# Editing a nanobody against a bacterial S24/S26 peptidase

The target was the bacterial peptidase S24/S26A/S26B/S26C.

Target sequence: MATVTFDPDCSMDLNLELIKRPASTFFMRAAGTSMTGAGIYPEDILIVDRSLEATDRKVIIAIVNGELTVKRLRLKDGRAFLVAENEGYPPIEITGHMEFAVWGVVTYVVHSV

Starting nanobody, numbered sequentially: QVQLVESGGGLVQPGGSLRLSCAASGFTLSDFNNYWVRQAPGKGPEWLSHMIAGMKFDKYTDSVKGRFTISRDNAKNTLYLQMNSLKPDDTAVYYCVAHNLVFRPVKYWGQGTQVTVSS

Structure prediction before any mutation:
């Protein structure tokens, strides 16, 4: 059973709530289906903060061999992996032969219903 | 003006230690992936170690793992390579490299500093 709460005294400015560092915050449109298990679907708007450190379990925008991708970062035992949130996509280990960069950390997904 | 300037090279006996420095100016080093690369006479470049911008993750090639340590002082905008247990095979020119893959990709190289390990 889904529940909702309402606070009539709550005034919310989404820019203030969601965009803590505007100078480092970017908006991207998701493509593909590799992250549907994390609630990220094609055409969703991703709020991305380039000032944040990419730590274990963060959803990140990464550059891998010249291509942008959205994945979950997993760091363990001195190894780094890019993990999809969809069964059809195997994990990708970040190796020394890959051209790899963190583009930014995804902080929110805006999904139209 | 963009510059990377290496220093700290020299002549050292086998088993000795050196610390290389790479001072960056004209850009913020921590916004870039940072690398140490060496080139021995008659050999191709060997990419020894790097730090990934925006992530706490350092990597080393097998030949230097456990002996060399990469680090950075962001206040001084300077990259370091601590080299311990030096061997004659470590003799090379050592370069620092800064590479930005985001937006407008760019790669900067320093001039290099000579390290010579011999008795």
């Amino acid at each position: 059973m889904a529940t909702v709460t309402f606070d009539p005294d709550c005034s919310m400015d989404l820019n203030l709530e969601l965009i803590k560092r505007p100078a480092s915050t970017f908006f991207m449109r998701a493509a593909g289906t590799s992250m549907t298990g994390a609630g990220i679907y094609p055409e969703d708007i991703l709020i991305v903060d380039r000032s944040l450190e990419a730590t274990d379990r963060k959803v990140i925008i990464a550059i891998v061999n010249g291509e942008l991708t959205v994945k979950r970062l997993r760091l363990k035992d001195g190894r780094a992996f890019l993990v999809a949130e969809n069964e059809g996509y195997p994990p990708i280990e970040i190796t020394g032969h890959m051209e790899f960069a963190v583009w930014g950390v995804v902080t929110y997904v805006v999904h139209s219903v | 003006q963009v510059q990377l300037v290496e220093s700290g090279g020299g002549l050292v006996q086998p088993g000795g230690s050196l610390r290389l420095s790479c001072a960056a100016s004209g850009f913020t080093l921590s916004d870039f992936n940072n690398y140490w690369v060496r080139q021995a006479p008659g050999k191709g470049p060997e990419w020894l170690s790097h730090m990934i911008a925006g992530m706490k993750f350092d990597k080393y090639t097998d030949s230097v793992k456990g002996r060399f340590t990469i680090s950075r002082d962001n206040a001084k905008n300077t990259l370091y390579l601590q080299m311990n247990s030096l061997k004659p095979d470590d003799t090379a020119v050592y370069y620092c490299v800064a590479h930005n893959l985001v937006f407008r990709p760019v790669k900067y190289w320093g001039q290099g500093t000579q390290v010579t390990v011999s008795s």

All structures and binding changes were computed by a model, not measured.

## G54P/F103H

In the binder's CDR2, G54 formed a backbone-to-backbone hydrogen bond with target A54, while F103 in CDR3 lay against target F26, R50 and W103. The mutant was predicted to destabilize the complex greatly and was dropped. It had no reliable pose, so explanations are tentative: proline may have distorted the loop, and histidine offers less hydrophobic surface.

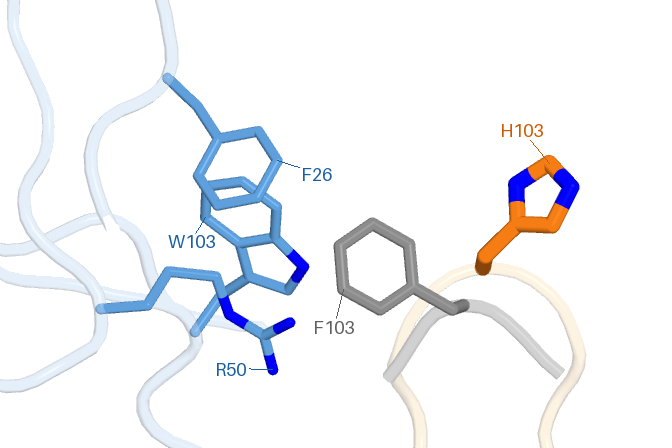
F103H beside target F26, R50 and W103, with the old side chain gray, the new one orange and target residues blue. Here and below, any dashes link polar atoms that lie close in one sampled model; the discussion ignores those that don't recur across predictions.

## I52Y/M55L/F57W

Binder I52 touched target F100, M55 met target L73, F100 and V102, and F57 rested on target R79 and A80. Predicted affinity was far lower, so the starting sequence remained the working design. Placement was uncertain; two enlarged side chains might have crowded CDR2.

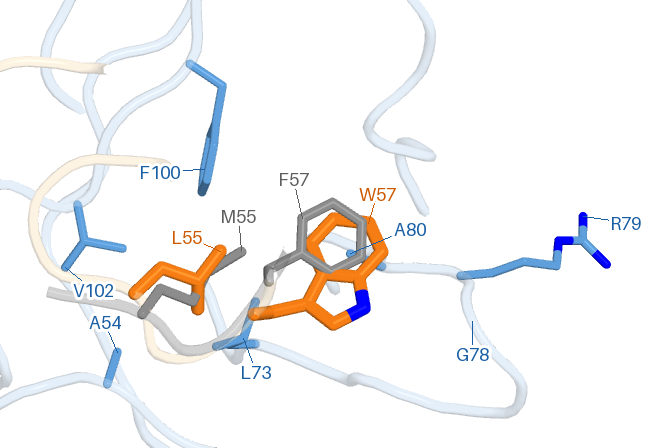
M55L/F57W near target L73, R79, A80 and F100.

## A53G/F57A

Binder A53 only grazed target V102, whereas F57 covered target R79 and A80. The pair was computed to be highly unfavorable and was discarded. No dependable pose emerged, but losing the ring and loosening the backbone could both have contributed.

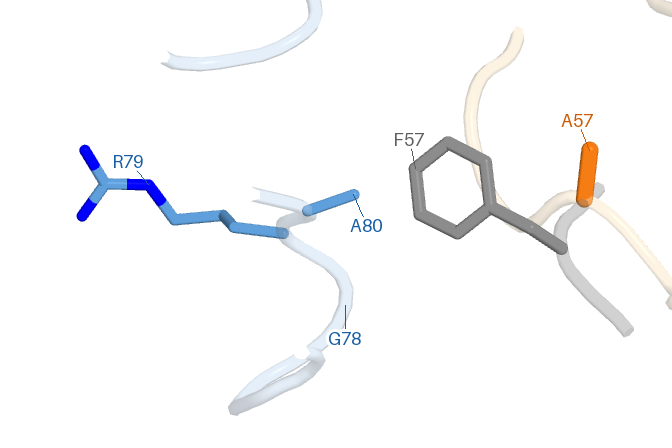
F57A laid onto the working design's pose, beside target G78, R79 and A80.

## G54N/L101F/F103R

Besides the binder's hydrogen-bonded G54 and aromatic F103, this mutant replaced L101, which contacted target E99 and A101. It was predicted to impair binding severely and was set aside. Its contacts were unresolved, though arginine at 103 might have been repelled by target R50.

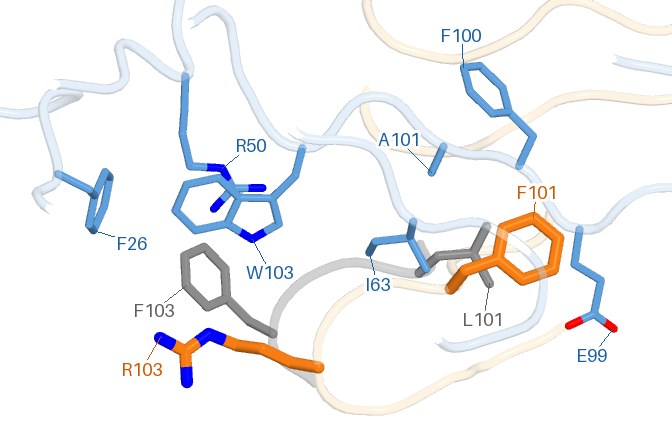
L101F/F103R with target F26, R50, E99, A101 and W103.

## A53Y/L101Q

Binder A53 sat at the edge of target V102, and L101 leaned on target E99 and A101. These edits were predicted to be very harmful and were not kept. The model found no convincing arrangement; tyrosine may have been too bulky, or glutamine too polar.

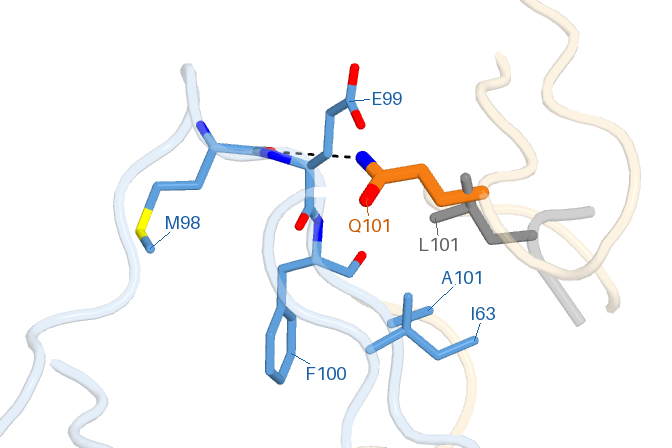
L101Q near target E99, F100 and A101.

## G54P/L101R/F103L

Binder G54 bonded to target A54, while L101 and F103 spanned a patch including target A101 and W103. Predicted affinity was lower, though the drop was smaller than for the preceding mutants, and the working design stood. With the pose in doubt, contacts could not explain the milder loss.

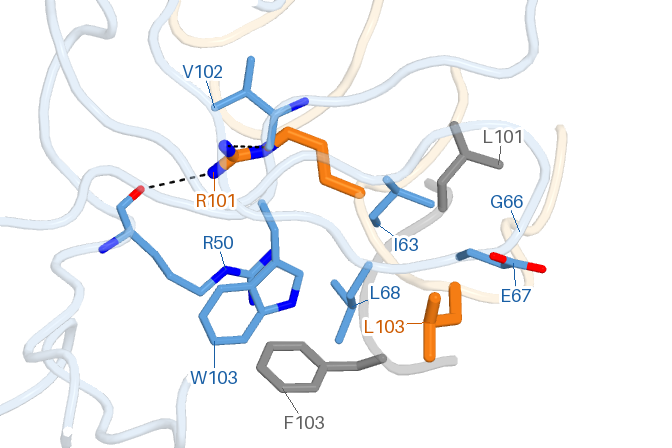
L101R/F103L among target R50, I63, L68 and W103.

## M55I/K56S/V102P

Binder M55 occupied the hydrophobic patch around target L73, K56 lay along target E53, and binder V102 touched target W103. The combination was predicted to destabilize the complex strongly and was rejected. No trustworthy contacts were available, but serine's short reach or proline's constraint on CDR3 may have mattered.

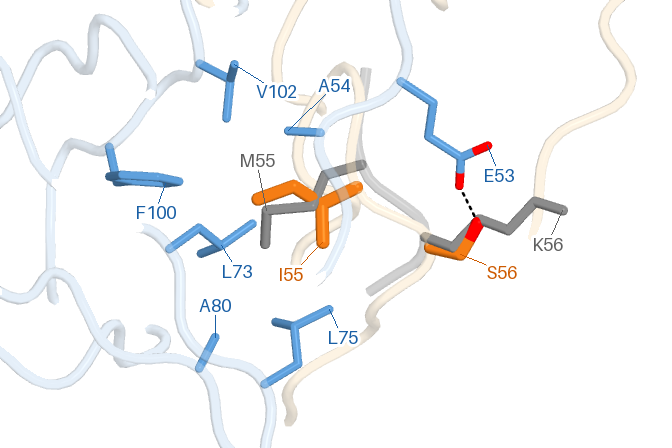
M55I/K56S beside target E53, L73, L75 and F100.

## K56Y/K59Q/H99N

Binder K56 contacted target E53, K59 skimmed target I94, T95 and G96, and H99 brushed target E99. Computed to be very unfavorable, this mutant was also dropped. Its position was unclear, although removing two positive charges could have reduced attraction to the site's glutamates.

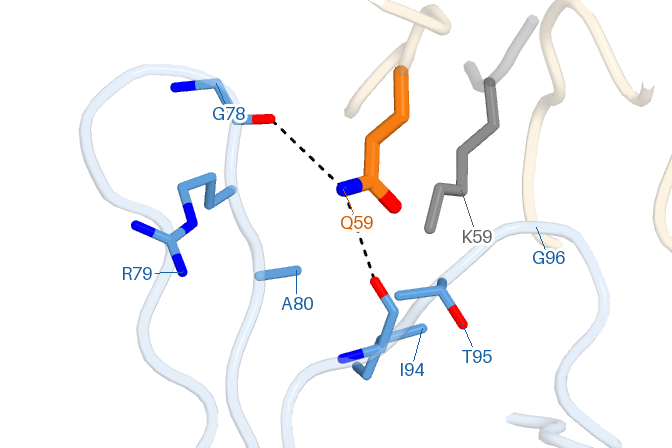
K59Q near target I94, T95 and G96.

## N33Y/G54L/H99Y

In the binder's CDR1, N33 hydrogen-bonded to the backbone of target F100; G54 bonded to target A54, and H99 scarcely reached target E99. The edits were predicted to impair binding greatly, leaving the working design unchanged. Three larger residues may have obstructed close approach, though no firm pose supported this.

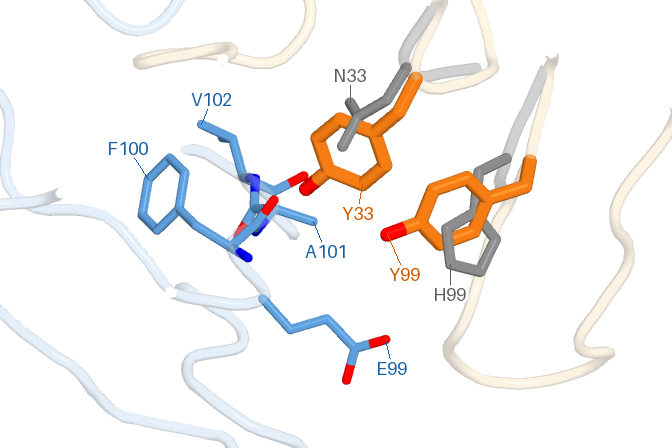
N33Y/H99Y laid onto the working design's pose, near target E99, F100 and A101.

## L101Y/F103I

Binder L101 met target E99 and A101, and F103 met target F26, R50 and W103. Predicted affinity was much lower, and neither edit was retained. The geometry was unreliable, but isoleucine may have been a poor substitute for a flat ring among aromatic neighbors.

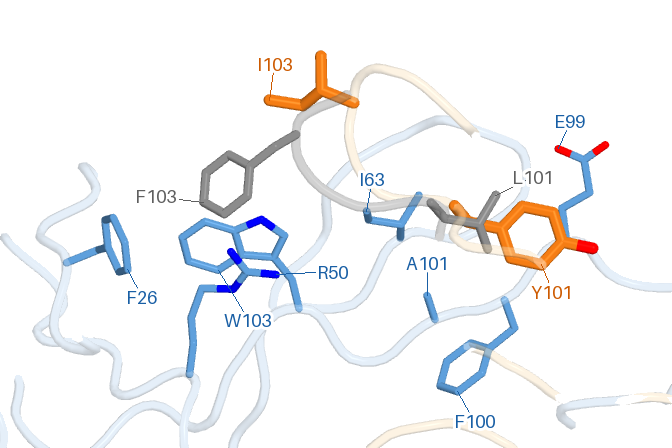
L101Y/F103I with target F26, R50, A101 and W103.

## K56S/N100T/V102F

Binder K56 touched target E53 and binder V102 touched target W103, while N100 had no lasting contact. This mutant was predicted to be highly harmful and was abandoned. It could not be placed reliably; possibly the lysine was missed or phenylalanine overfilled the valine's space.

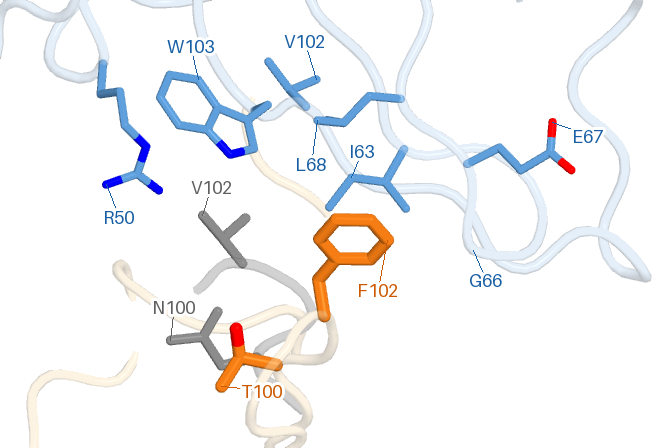
N100T/V102F laid onto the working design's pose, near target R50, I63 and W103.

## M55L/F57W/K59R

Binder M55 contacted target L73, F100 and V102, F57 contacted target R79 and A80, and K59 lightly touched target I94 to G96. Together the edits were predicted to improve binding, and this mutant became the working design.

L55 kept target F100 and V102, exchanging L73 for A54 and L75. W57 lay against target L75, A80, I94 and F100 and hydrogen-bonded to the backbone of target G78, while R59 settled on target T95 and G96. Tryptophan's broader ring and NH donor plausibly suited this site, although no edit was isolated. M55L/F57W had fared badly alongside I52Y with K59 retained, so the accompanying residues evidently mattered.

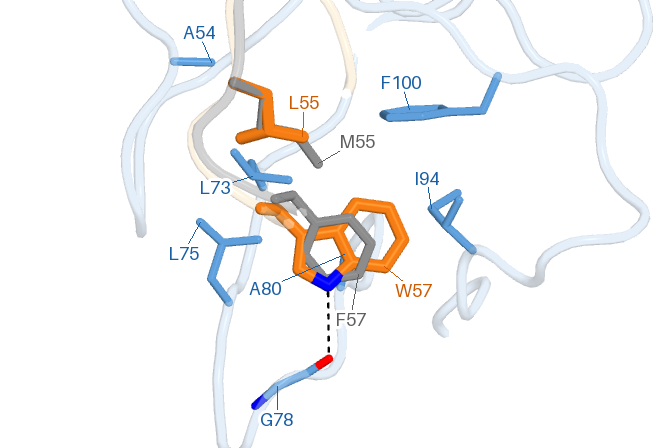
M55L/F57W among target A54, L75, G78, I94 and F100.

## L55W/W57N/F103I

Binder L55 and W57 shared target L75 and F100, while F103 still met target F26, R50 and W103. A large destabilization of the complex was predicted, so the edits were discarded. The new contacts were uncertain; crowding at 55 or the loss of rings at 57 and 103 could have been responsible.

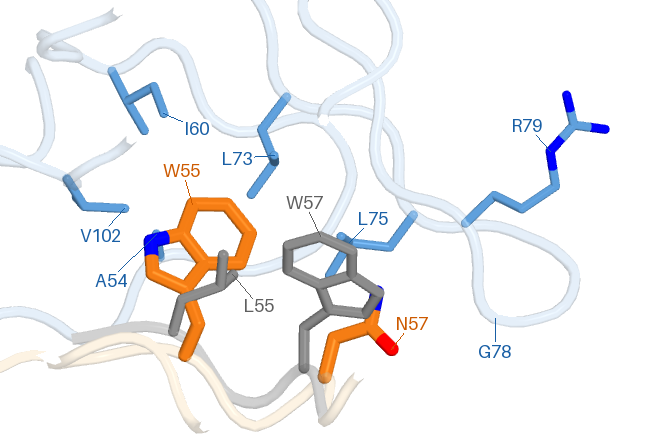
L55W/W57N laid onto the working design's pose, near target L73, L75 and G78.

## G54N/L55Q/F103Q

Binder G54 bonded to target A54, L55 lay among target A54, L75, F100 and V102, and F103 covered the patch around target W103. Replacing all three with amides was computed to be strongly unfavorable, and the working design was kept. No credible pose resulted, but burying polar groups against largely hydrophobic surfaces would probably be costly.

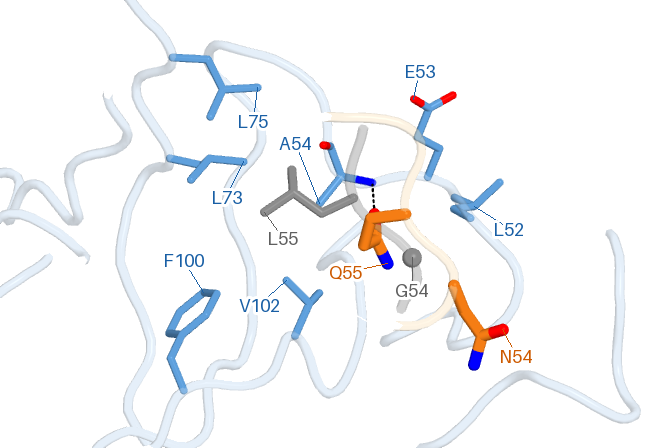
G54N/L55Q beside target A54, L73, L75 and V102.

## I52Y/R59Q

Binder I52 rested on target F100, and R59 on target T95 and G96. Predicted affinity was higher, and both edits were carried forward.

Y52 still touched target F100. Q59 kept target T95 and hydrogen-bonded to the backbone of target G96, and binder W57 gained contact with target R79. Glutamine's amide may have suited the exposed loop backbone. This mutant differed from the unfavorable I52Y/M55L/F57W only in having glutamine instead of lysine at 59, which supported glutamine in that background.

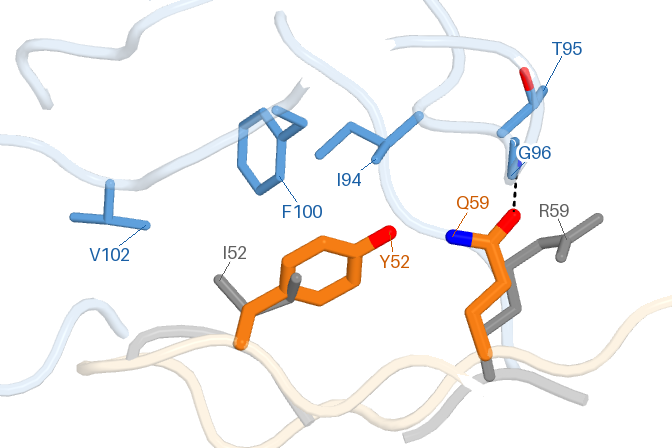
I52Y/R59Q with target T95, G96 and F100.

## Y35I/G54A/L55I

Binder Y35 made no persistent target contact, G54 held its backbone bond to target A54, and L55 touched target A54, L75, F100 and V102. The mutant was predicted to stabilize the complex and became the working design.

Binder A54 preserved the backbone bond and added contact with target V102, perhaps because a methyl group filled a small gap. I55 met target L73, L75 and V102, while I35 still had no steady contact. Elsewhere, binder W47 reached target G96, H50 hydrogen-bonded to that residue's backbone, and Q59 added a bond to the backbone of target I94. These gains suggested a subtle reseating that could not be assigned to one edit.

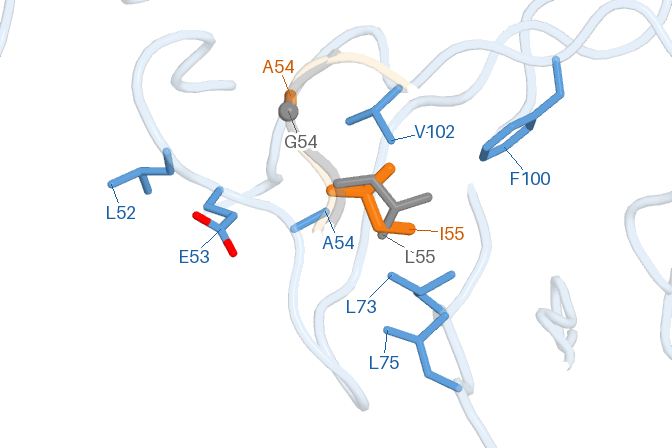
G54A/L55I near target A54, L73, L75 and V102.

## What this target wants from a binder

The last mutant was the best overall, with far higher predicted affinity than the start and a confidently modelled interface. It carried Y35I/I52Y/G54A/M55I/F57W/K59Q.

Final sequence: QVQLVESGGGLVQPGGSLRLSCAASGFTLSDFNNIWVRQAPGKGPEWLSHMYAAIKWDQYTDSVKGRFTISRDNAKNTLYLQMNSLKPDDTAVYYCVAHNLVFRPVKYWGQGTQVTVSS

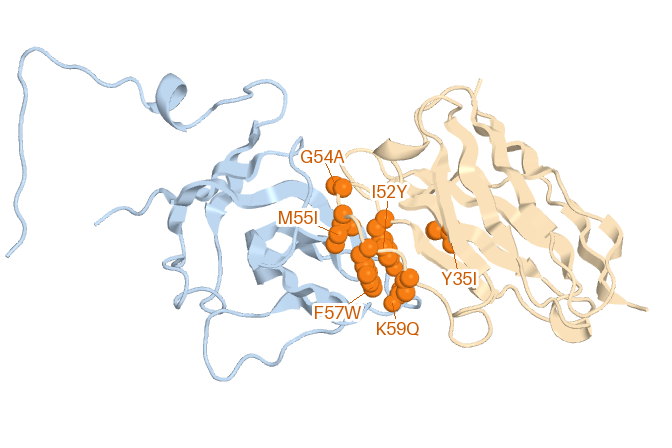
The final complex, with the target pale blue, the binder pale orange and side chains that differ from the start as orange spheres.

The predictions favored close hydrophobic packing bordered by hydrogen bonds to the target's backbone. In the binder's CDR2, that meant a small residue at 54, a medium aliphatic one at 55 facing target L73, L75 and V102, tryptophan at 57, and glutamine at 59 for the target's I94 to G96 loop. Tyrosine at 52 was accommodated in that setting. The best design also retained N33, K56 and the hydrophobic CDR3 trio L101, V102 and F103.

The predictions disfavored combinations that put proline or larger side chains at binder position 54, removed the ring at 57, placed glutamine or tryptophan at 55, or altered that CDR3 trio. These cautions depended on context: I52Y, isoleucine at 55 and glutamine at 59 each appeared in an unfavorable mutant before joining the best design.